The starting design was a nanobody set against a 3-keto-disaccharide hydrolase domain-containing protein from Verrucomicrobiota, held mainly by CDR3 with help from CDR2. Every structure and binding verdict here was computed, not measured.

The target: MLRTALRRSQKRQGLRHSKTLSRLLLALGLATISTQAAEPLYQNDFEKTEIGEVPDDFLVLDGGFEVKAEGGKKFLELPGAPLDSFGFMFGPSARHGNEISARMFGTKKGRRYPVFGLALNGVNGFRLQVAPAKRSIELLKGKDIVTKTTFRWGGGSWLRLSLDVQQTGDAEWTISGRVWEDGKKAPSKPTLTHKETKEPRNGKPSIWGSPYSGTPIRYDDIVVKKLAK

The starting nanobody: QVQLVESGGGLVQAGGSLRLSCAASGILVRFYIMAWYRQDPGKQRALVARIISGEPIEYDDSVKGRFTISRDNAKNTVHLQMNSLKPEDTAVYYCNAEKPFSTREYWGQGTQVTVSS

Here is the predicted structure of the unmutated complex.
């Protein structure tokens, strides 16, 4: 009596478990076969560039950028002098539909902080910047701040920045910026948004920095991708 | 000190051509955003053409196909070739230099272009 009931229970459990396992494996197999993430339009983690050099595919307008290494990881560094604004362009030109992202590390010295950021739509196009001495994140159109918000950051850590430009209507383009601590999830909502009624200019993405004395800036994990509809 | 000096303006009949030149000193034009602007009486300056290394040249729609901006890095000059001129092109034309990734910019004194009917 008990042995027969246990065998029937084990057989029924085993059969259901086997069918469930077979369906799970089929579903996992189909999922793994069916998906390959689209390649980014541009990416650079600096691992292929020699220390002391800049990537061959950068157009450096000005600045003493060079690849350095720390803890077995390469990154691009902008020295903490001279006191000016420096940057570089890369990747494909576009008007909208793309996102740029990167990690940036700002050194501070006393009350001195760098300003750093990334941009779309050409040099002095739409720019997202972190201005720690002002305790703000700012979105600019050319030289004009079009929106800003308060941001507290003490320096000496990696931040992740992203900027995208999307057409959101027949005569509406939305520029969205995000800034968050590296290693954390990206904010689900943009940190900053701005809307335009004219089609944005065609131009390359760029990355830039304005060091203060003794405040070098580091850049890593540059990605440009086309956004899904 | 940075100076931008325009030349080549003047009086021309409709359908004619002019070539404006901007000689720069104190900056290198290859590292700057170089542009031509125009100003009509009582109005703000408006972009005509813009050139920077590594980006597509930008033109105002009203001049596309008629005007050409160019740069001579060896001579440190910027030019605006103005063809098929119209009376509506009459304005003061200014050379502009903008520092990339910055708010710093420089202007020339302007040169008058007058297109007669």
């Amino acid at each position: 009596m008990l042995r027969t009931a246990l065998r029937r229970s084990q057989k029924r459990q085993g059969l259901r478990h086997s069918k469930t396992l077979s369906r799970l494996l089929l579903a996992l197999g189909l999922a793994t076969i069916s998906t390959q993430a689209a390649e980014p339009l541009y990416q650079n983690d600096f691992e292929k560039t020699e220390i002391g050099e800049v990537p061959d595919d950068f157009l450096v307008l000005d600045g003493g950028f060079e690849v350095k290494a720390e803890g077995g990881k390469k990154f691009l560094e902008l020295p903490g002098a001279p006191l000016d604004s420096f940057g570089f362009m890369f990747g494909p030109s576009a008007r909208h539909g793309n996102e740029i992202s990167a990690r940036m590390f700002g050194t501070k010295k006393g009350r001195r902080y760098p300003v750093f950021g990334l941009a779309l739509n050409g040099v002095n196009g739409f720019r997202l910047q972190v201005a720690p001495a002002k305790r703000s994140i700012e979105l600019l159109k050319g030289k004009d701040i079009v929106t800003k918000t308060t941001f507290r950051w003490g320096g000496g850590s990696w931040l992740r920045l992203s900027l995208d430009v999307q057409q959101t209507g027949d005569a509406e383009w939305t520029i969205s910026g995000r800034v968050w601590e590296d290693g954390k999830k990206a904010p689900s909502k943009p940190t900053l948004t701005h809307k335009e009624t004219k089609e944005p200019r065609n131009g390359k993405p760029s990355i830039w920095g304005s060091p203060y004395s003794g405040t070098p800036i580091r850049y890593d994990d540059i990605v440009v991708k086309k956004l899904a509809k | 000190q940075v100076q931008l000096v325009e030349s080549g303006g003047g009086l021309v009949q409709a359908g004619g051509s002019l070539r404006l030149s901007c000689a720069a000193s104190g900056i290198l034009v290859r590292f700057y955003i170089m542009a031509w602007y125009r100003q009509d009486p009582g109005k703000q300056r408006a972009l005509v053409a813009r050139i920077i290394s590594g980006e597509p040249i930008e033109y105002d729609d009203s001049v596309k196909g008629r005007f050409t901006i160019s740069r001579d890095n060896a001579k440190n000059t910027v030019h605006l070739q103005m063809n098929s001129l119209k009376p509506e092109d009459t304005a003061v034309y200014y050379c502009n230099a903008e520092k990339p990734f910055s708010t710093r910019e420089y202007w020339g004194q302007g040169t008058q272009v007058t297109v007669s009917s």

Numbering runs sequentially along each chain. The nanobody's Phe101 lay against a largely hydrophobic patch of the target that included Leu61, Phe86, Val123 and Trp208. Around it, the nanobody's Lys99, Arg104, Glu105 and Glu58 formed salt bridges with the target's Asp62, Asp84, Lys143 and Arg201, respectively. Each variant was built on the best design so far, the incumbent, and compared with it.

We begin in CDR3, with Pro100 to Ala. Predicted affinity was compromised. Proline had packed against the target's Leu61 and Val123; alanine kept Val123 and reached Trp208 but left Leu61, and three other binder residues lost contacts with the target's Asn124. The rigid ring probably helped shape the loop.

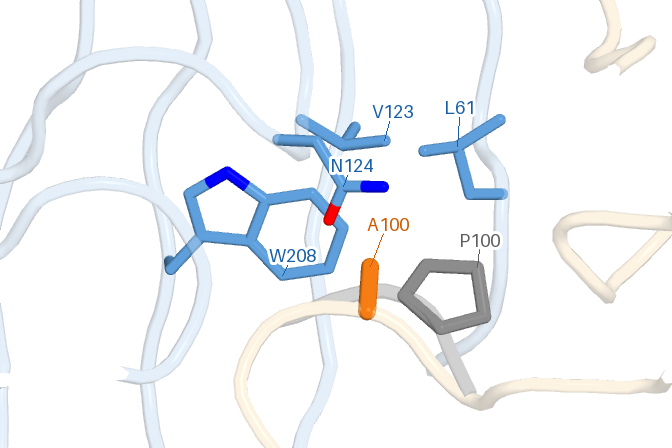
Pro100 to Ala, with the old side chain gray, the new one orange, and the target's Leu61, Val123, Asn124 and Trp208 blue. These views use one predicted model apiece and draw its polar contacts as dashes; the text follows the consensus of the predictions, so the two can differ.

Ser53 to Thr, in CDR2, was placed level with the incumbent by the predictions. Serine had only grazed the target's Leu59 and Met89. Threonine's extra methyl allowed packing against Leu59, to no evident benefit, and the starting design stayed.

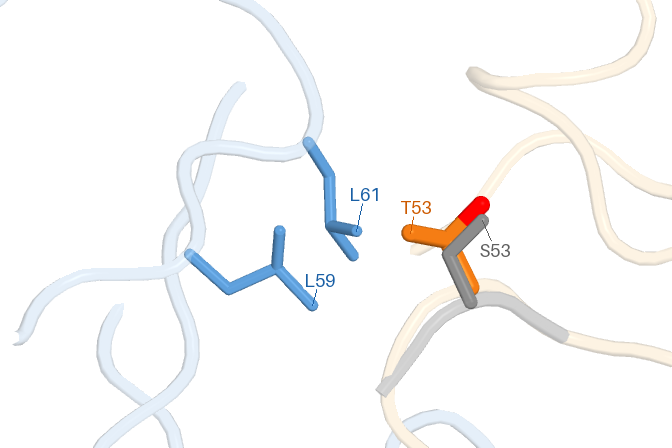
Ser53 to Thr beside the target's Leu59 and Leu61.

For Phe101 to Trp, in CDR3, our calculations indicated that the swap favored complex formation. Tryptophan kept all of phenylalanine's packing partners, added the target's Phe88 and hydrogen-bonded to its Ser206, although backbone bonds to its Asn124 were lost. A larger ring with an NH donor seemed to suit this patch. This became the incumbent.

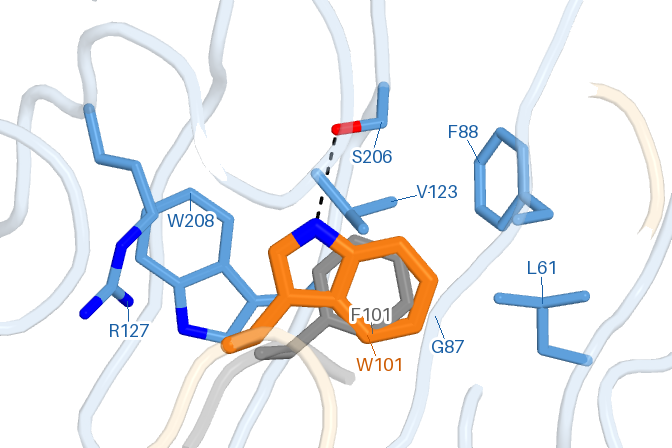
Phe101 to Trp among the target's Leu61, Phe88, Val123, Ser206 and Trp208.

With Phe31 to His in CDR1 and Arg104 to Lys in CDR3, predicted binding went up. Phenylalanine had packed on the target's Leu61 and Asp62, whereas histidine hydrogen-bonded to Asp62, plausibly a better match for a carboxylate. Lysine kept arginine's salt bridge to the target's Asp84. Neither swap could be credited alone, and both were carried forward.

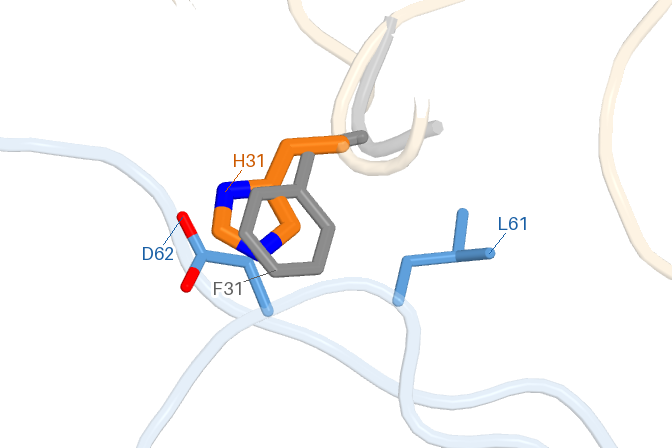
Phe31 to His near the target's Leu61 and Asp62.

If I had to sum up Glu55 to Lys in CDR2 with Ser102 to Thr in CDR3, the prediction was much worse. Glutamate had rested on the target's Met89, while serine had skimmed its Ser85, Arg127 and Lys143. The variant could not be placed reliably, leaving no new contacts to interpret. A positive charge near the target's Arg201 and Lys204 might have been unwelcome, but either swap could have been responsible.

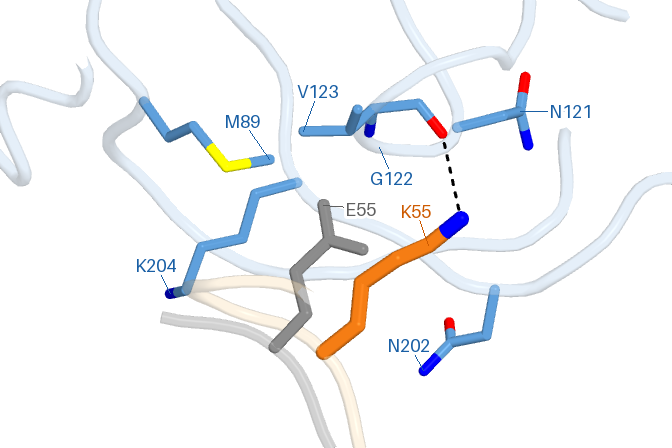
Glu55 to Lys near the target's Met89, Val123 and Lys204.

Next came Lys99 to Arg with Ser102 to Leu, both in CDR3. Expected affinity was reduced. Arginine reproduced lysine's salt bridges to the target's Asp62 and Asp84 and its bond to the Ser85 backbone, while leucine packed on that same serine. These contacts did not explain the decline.

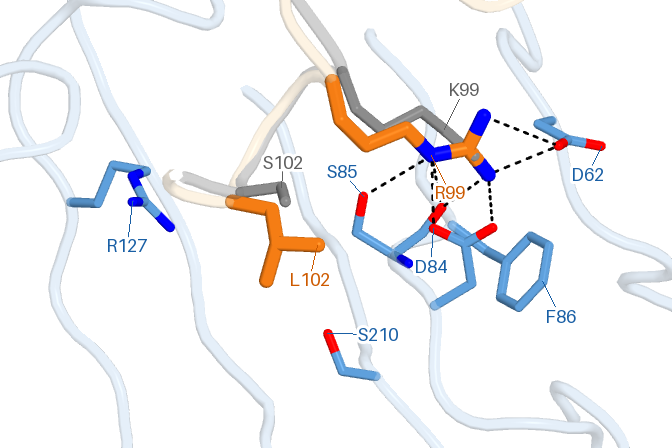
Lys99 to Arg and Ser102 to Leu, with the target's Asp62, Asp84, Ser85 and Arg127.

Thr103 to Asp, also in CDR3, came out about even with the incumbent in the modelling and was not kept. An acid might have paired with the target's Lys143, but aspartate, like threonine, hardly reached it.

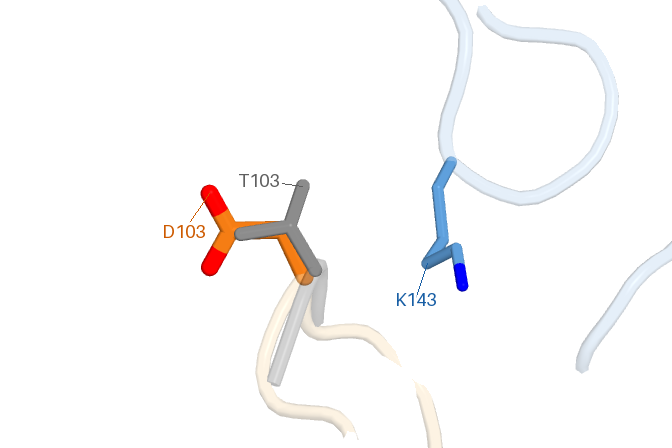
Thr103 to Asp beside the target's Lys143.

For Ser102 to Val alone, the calculations strongly disfavored complex formation. Valine only brushed the target's Ser85, yet the binder's Trp101 lost its backbone bond to that residue, Lys104 lost its salt bridge, and Ile52 came off the target's Leu61. Taken with the threonine and leucine variants, this suggested that the loop needed something small here.

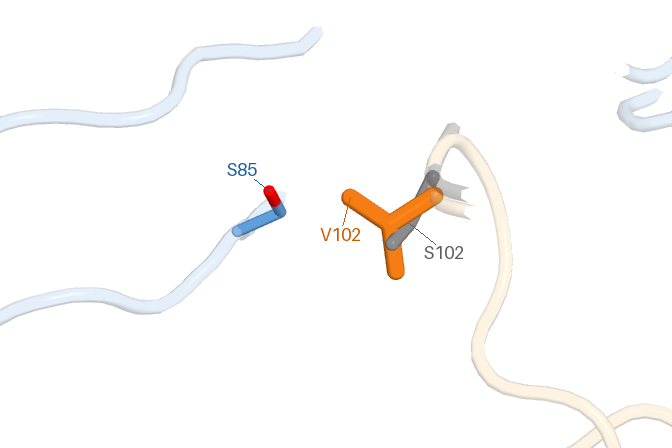
Ser102 to Val beside the target's Ser85.

When Ile52 to Leu and Ser53 to Ala were made together in CDR2, predicted binding rose. Leucine packed on the target's Leu61 and Val123, as isoleucine had, and alanine remained as peripheral as serine. Nearby, though, the binder's Glu55 exchanged packing on the target's Met89 for a salt bridge with its Arg201. The pair may have reseated the loop, and it became the new incumbent.

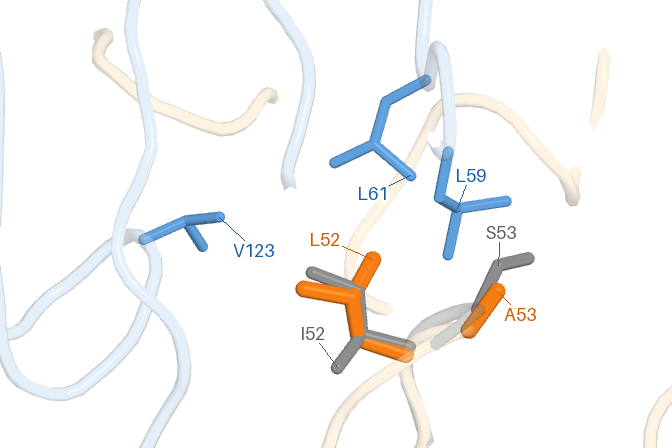
Ile52 to Leu and Ser53 to Ala, with the target's Leu59, Leu61 and Val123.

For Glu55 to Tyr with Lys99 to Arg, the computed verdict, in brief, was far worse. Tyrosine spread across the target's Met89, Gly122, Val123 and Lys204, but gave up the Arg201 salt bridge and the hydrogen bond to the Val123 backbone. Arginine again held both target aspartates. Added packing perhaps could not replace the acid, though arginine had also been part of an earlier decline.

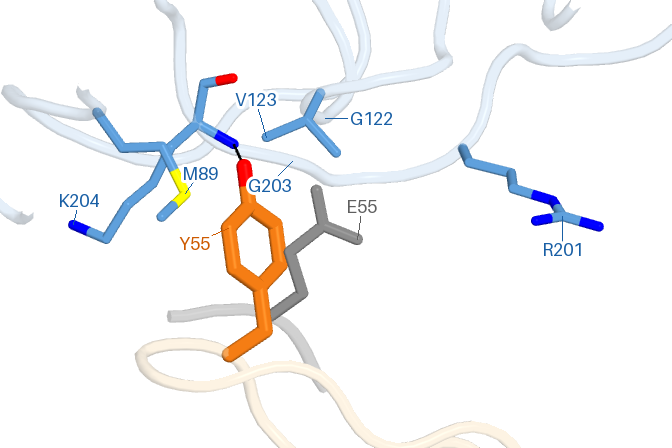
Glu55 to Tyr among the target's Met89, Val123, Arg201 and Lys204.

Gly54 to Trp in CDR2 was paired with Glu98 to Gln in CDR3, and modelled affinity suffered. Where glycine had made little contact, tryptophan lay along the target's Leu59, Val60, Leu61 and Met89. Neutral glutamine, however, lost glutamate's salt bridge to the target's Lys143 and its hydrogen bond to Asn124. Either the bulk or the missing charge might have been the cost.

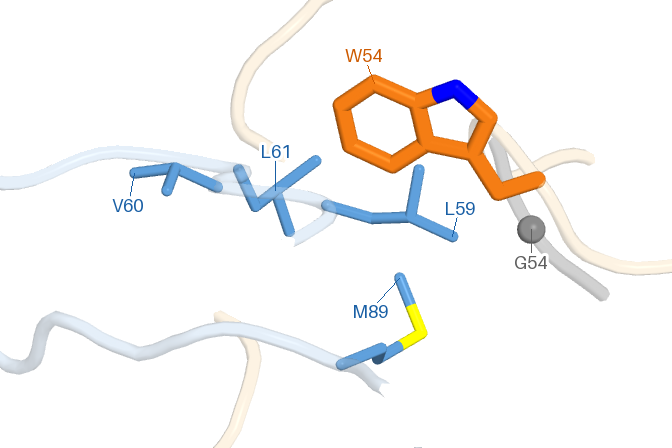
Gly54 to Trp against the target's Leu59, Val60, Leu61 and Met89.

Trp101 to Phe, restoring the original residue, was predicted to fall far below the incumbent. The smaller ring retained the target's Val123 and Trp208 and picked up Arg127, but lost Leu61, the Phe86 to Phe88 stretch and the Ser206 hydrogen bond. Tryptophan had now been preferred in two backgrounds.

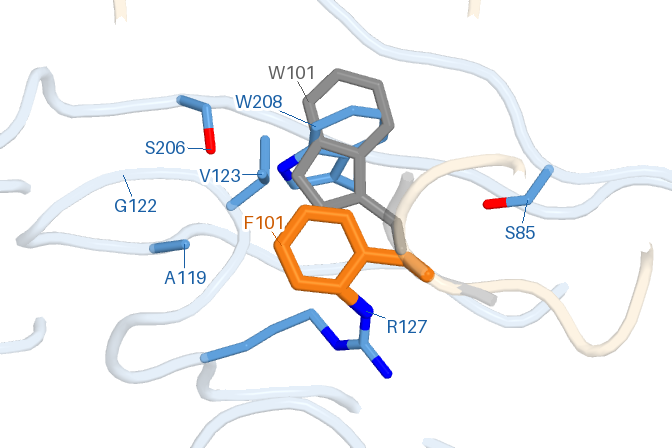
Trp101 to Phe among the target's Val123, Arg127, Ser206 and Trp208.

For Gly54 to Val with Glu55 to Gly, our calculations weighed heavily against the complex. Valine gained packing on the target's Leu61 and Met89, but glycine made no lasting contact in place of glutamate's two polar links, and the binder's Leu52 slipped off Leu61. Once more, new packing came with a lost acid.

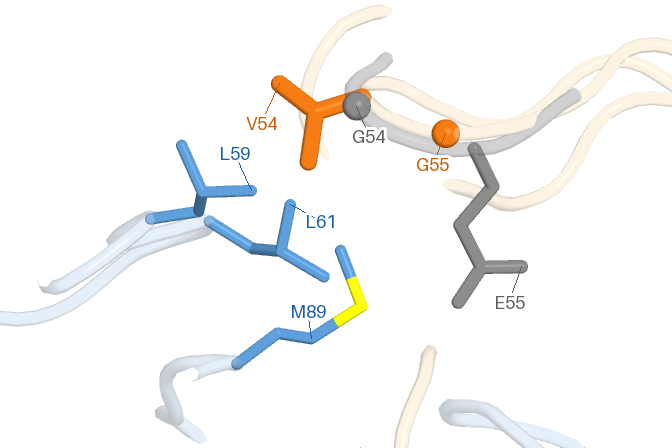
Gly54 to Val and Glu55 to Gly, with the old binder laid onto the new pose near the target's Leu59, Leu61 and Met89.

With Ala53 to Gly and Glu55 to Ser, expected binding went sharply down. The nanobody shifted, leaving glycine just grazing the target's Val60 and serine its Leu59, with glutamate's links to Val123 and Arg201 gone. A more flexible loop without its charged tether could account for that movement.

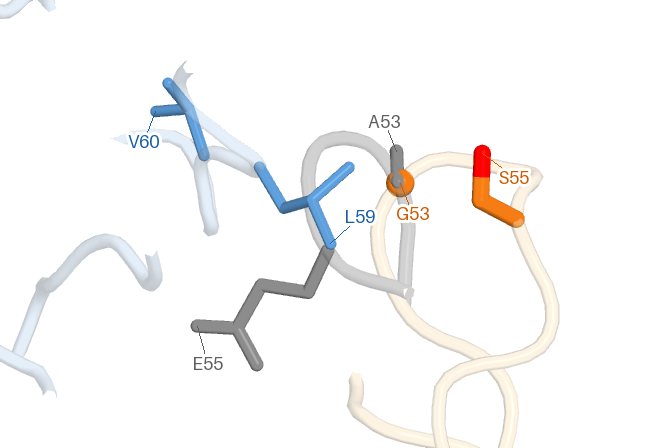
Glu55 to Ser and Ala53 to Gly, with the old binder laid onto the new pose near the target's Leu59 and Val60.

Summing up Leu52 to Pro, I would call the prediction much poorer. Leucine had spanned the target's Leu61 and Val123; proline held neither, and the binder's Glu55 lost its salt bridge. Proline's short reach and constrained backbone probably both hurt.

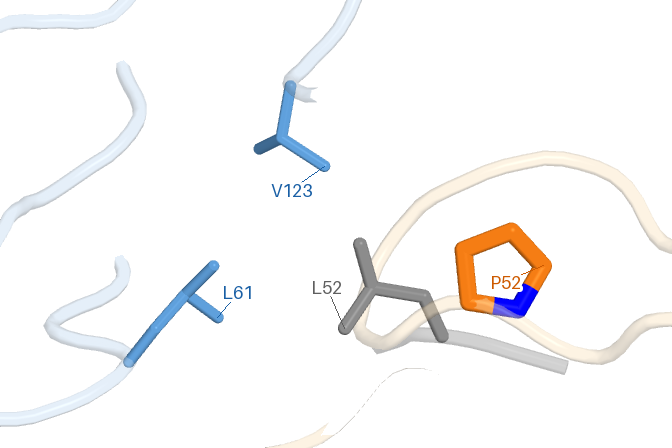
Leu52 to Pro near the target's Leu61 and Val123.

Back in CDR3, Pro100 to Val left predicted affinity badly compromised. Valine packed on the same target residues, Leu61 and Val123, so contacts offered no explanation. As with alanine, the loop may have missed proline's backbone constraint.

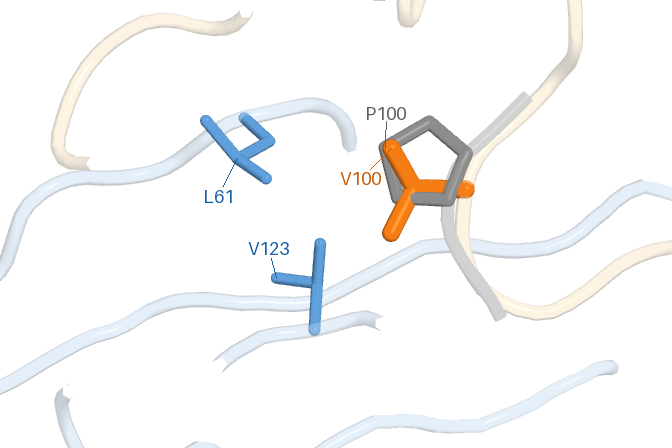
Pro100 to Val against the target's Leu61 and Val123.

Ala53 to Tyr with Gly54 to Leu was computed to sit well below the incumbent. Both replaced marginal contacts with packing, tyrosine on the target's Leu61 and leucine on its Leu59. Meanwhile the binder's Glu98 and Lys99 lost some contacts, suggesting that bulk in CDR2 disturbed the seating of CDR3.

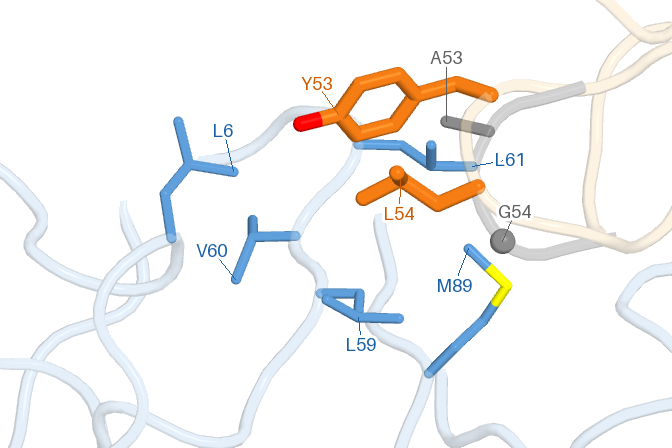
Ala53 to Tyr and Gly54 to Leu, with the target's Leu59, Val60, Leu61 and Met89.

The best design overall therefore carried Phe31 to His, Ile52 to Leu, Ser53 to Ala, Phe101 to Trp and Arg104 to Lys. It was predicted to bind far better than the start, with a confidently modelled interface.

Its sequence: QVQLVESGGGLVQAGGSLRLSCAASGILVRHYIMAWYRQDPGKQRALVARILAGEPIEYDDSVKGRFTISRDNAKNTVHLQMNSLKPEDTAVYYCNAEKPWSTKEYWGQGTQVTVSS

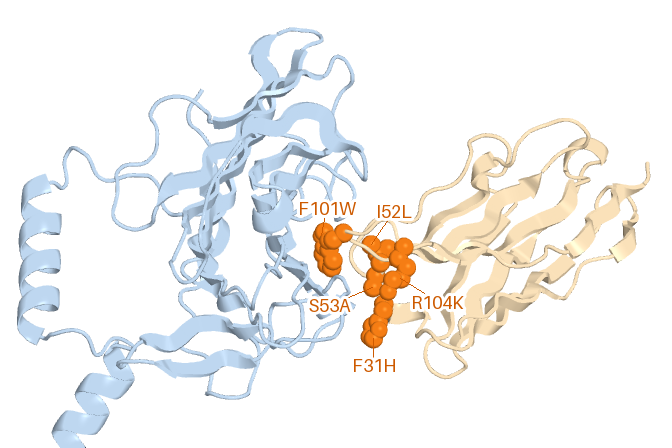
The final complex, with the target pale blue, the binder pale orange, and side chains that differ from the start as orange spheres.

So what did this target want? The predictions favored a hydrophobic center: tryptophan at binder position 101, covering the patch around the target's Phe88 and Trp208 and bonding to its Ser206, with the binder's Pro100 and Leu52 against the target's Leu61 and Val123.

Around that center they favored complementary polar groups. The binder's His31, Lys99 and Lys104 served the target's Asp62 and Asp84, its Glu98 and Glu105 met the target's Lys143, and its Glu55 met the target's Arg201, though none of these was changed in isolation.

They argued against replacing the binder's Pro100, shrinking Trp101, putting proline at 52 or enlarging Ser102. Less directly, since those swaps came in pairs, they discouraged removing the acid at 55 or adding bulk at 53 and 54, where extra packing never came with a predicted gain.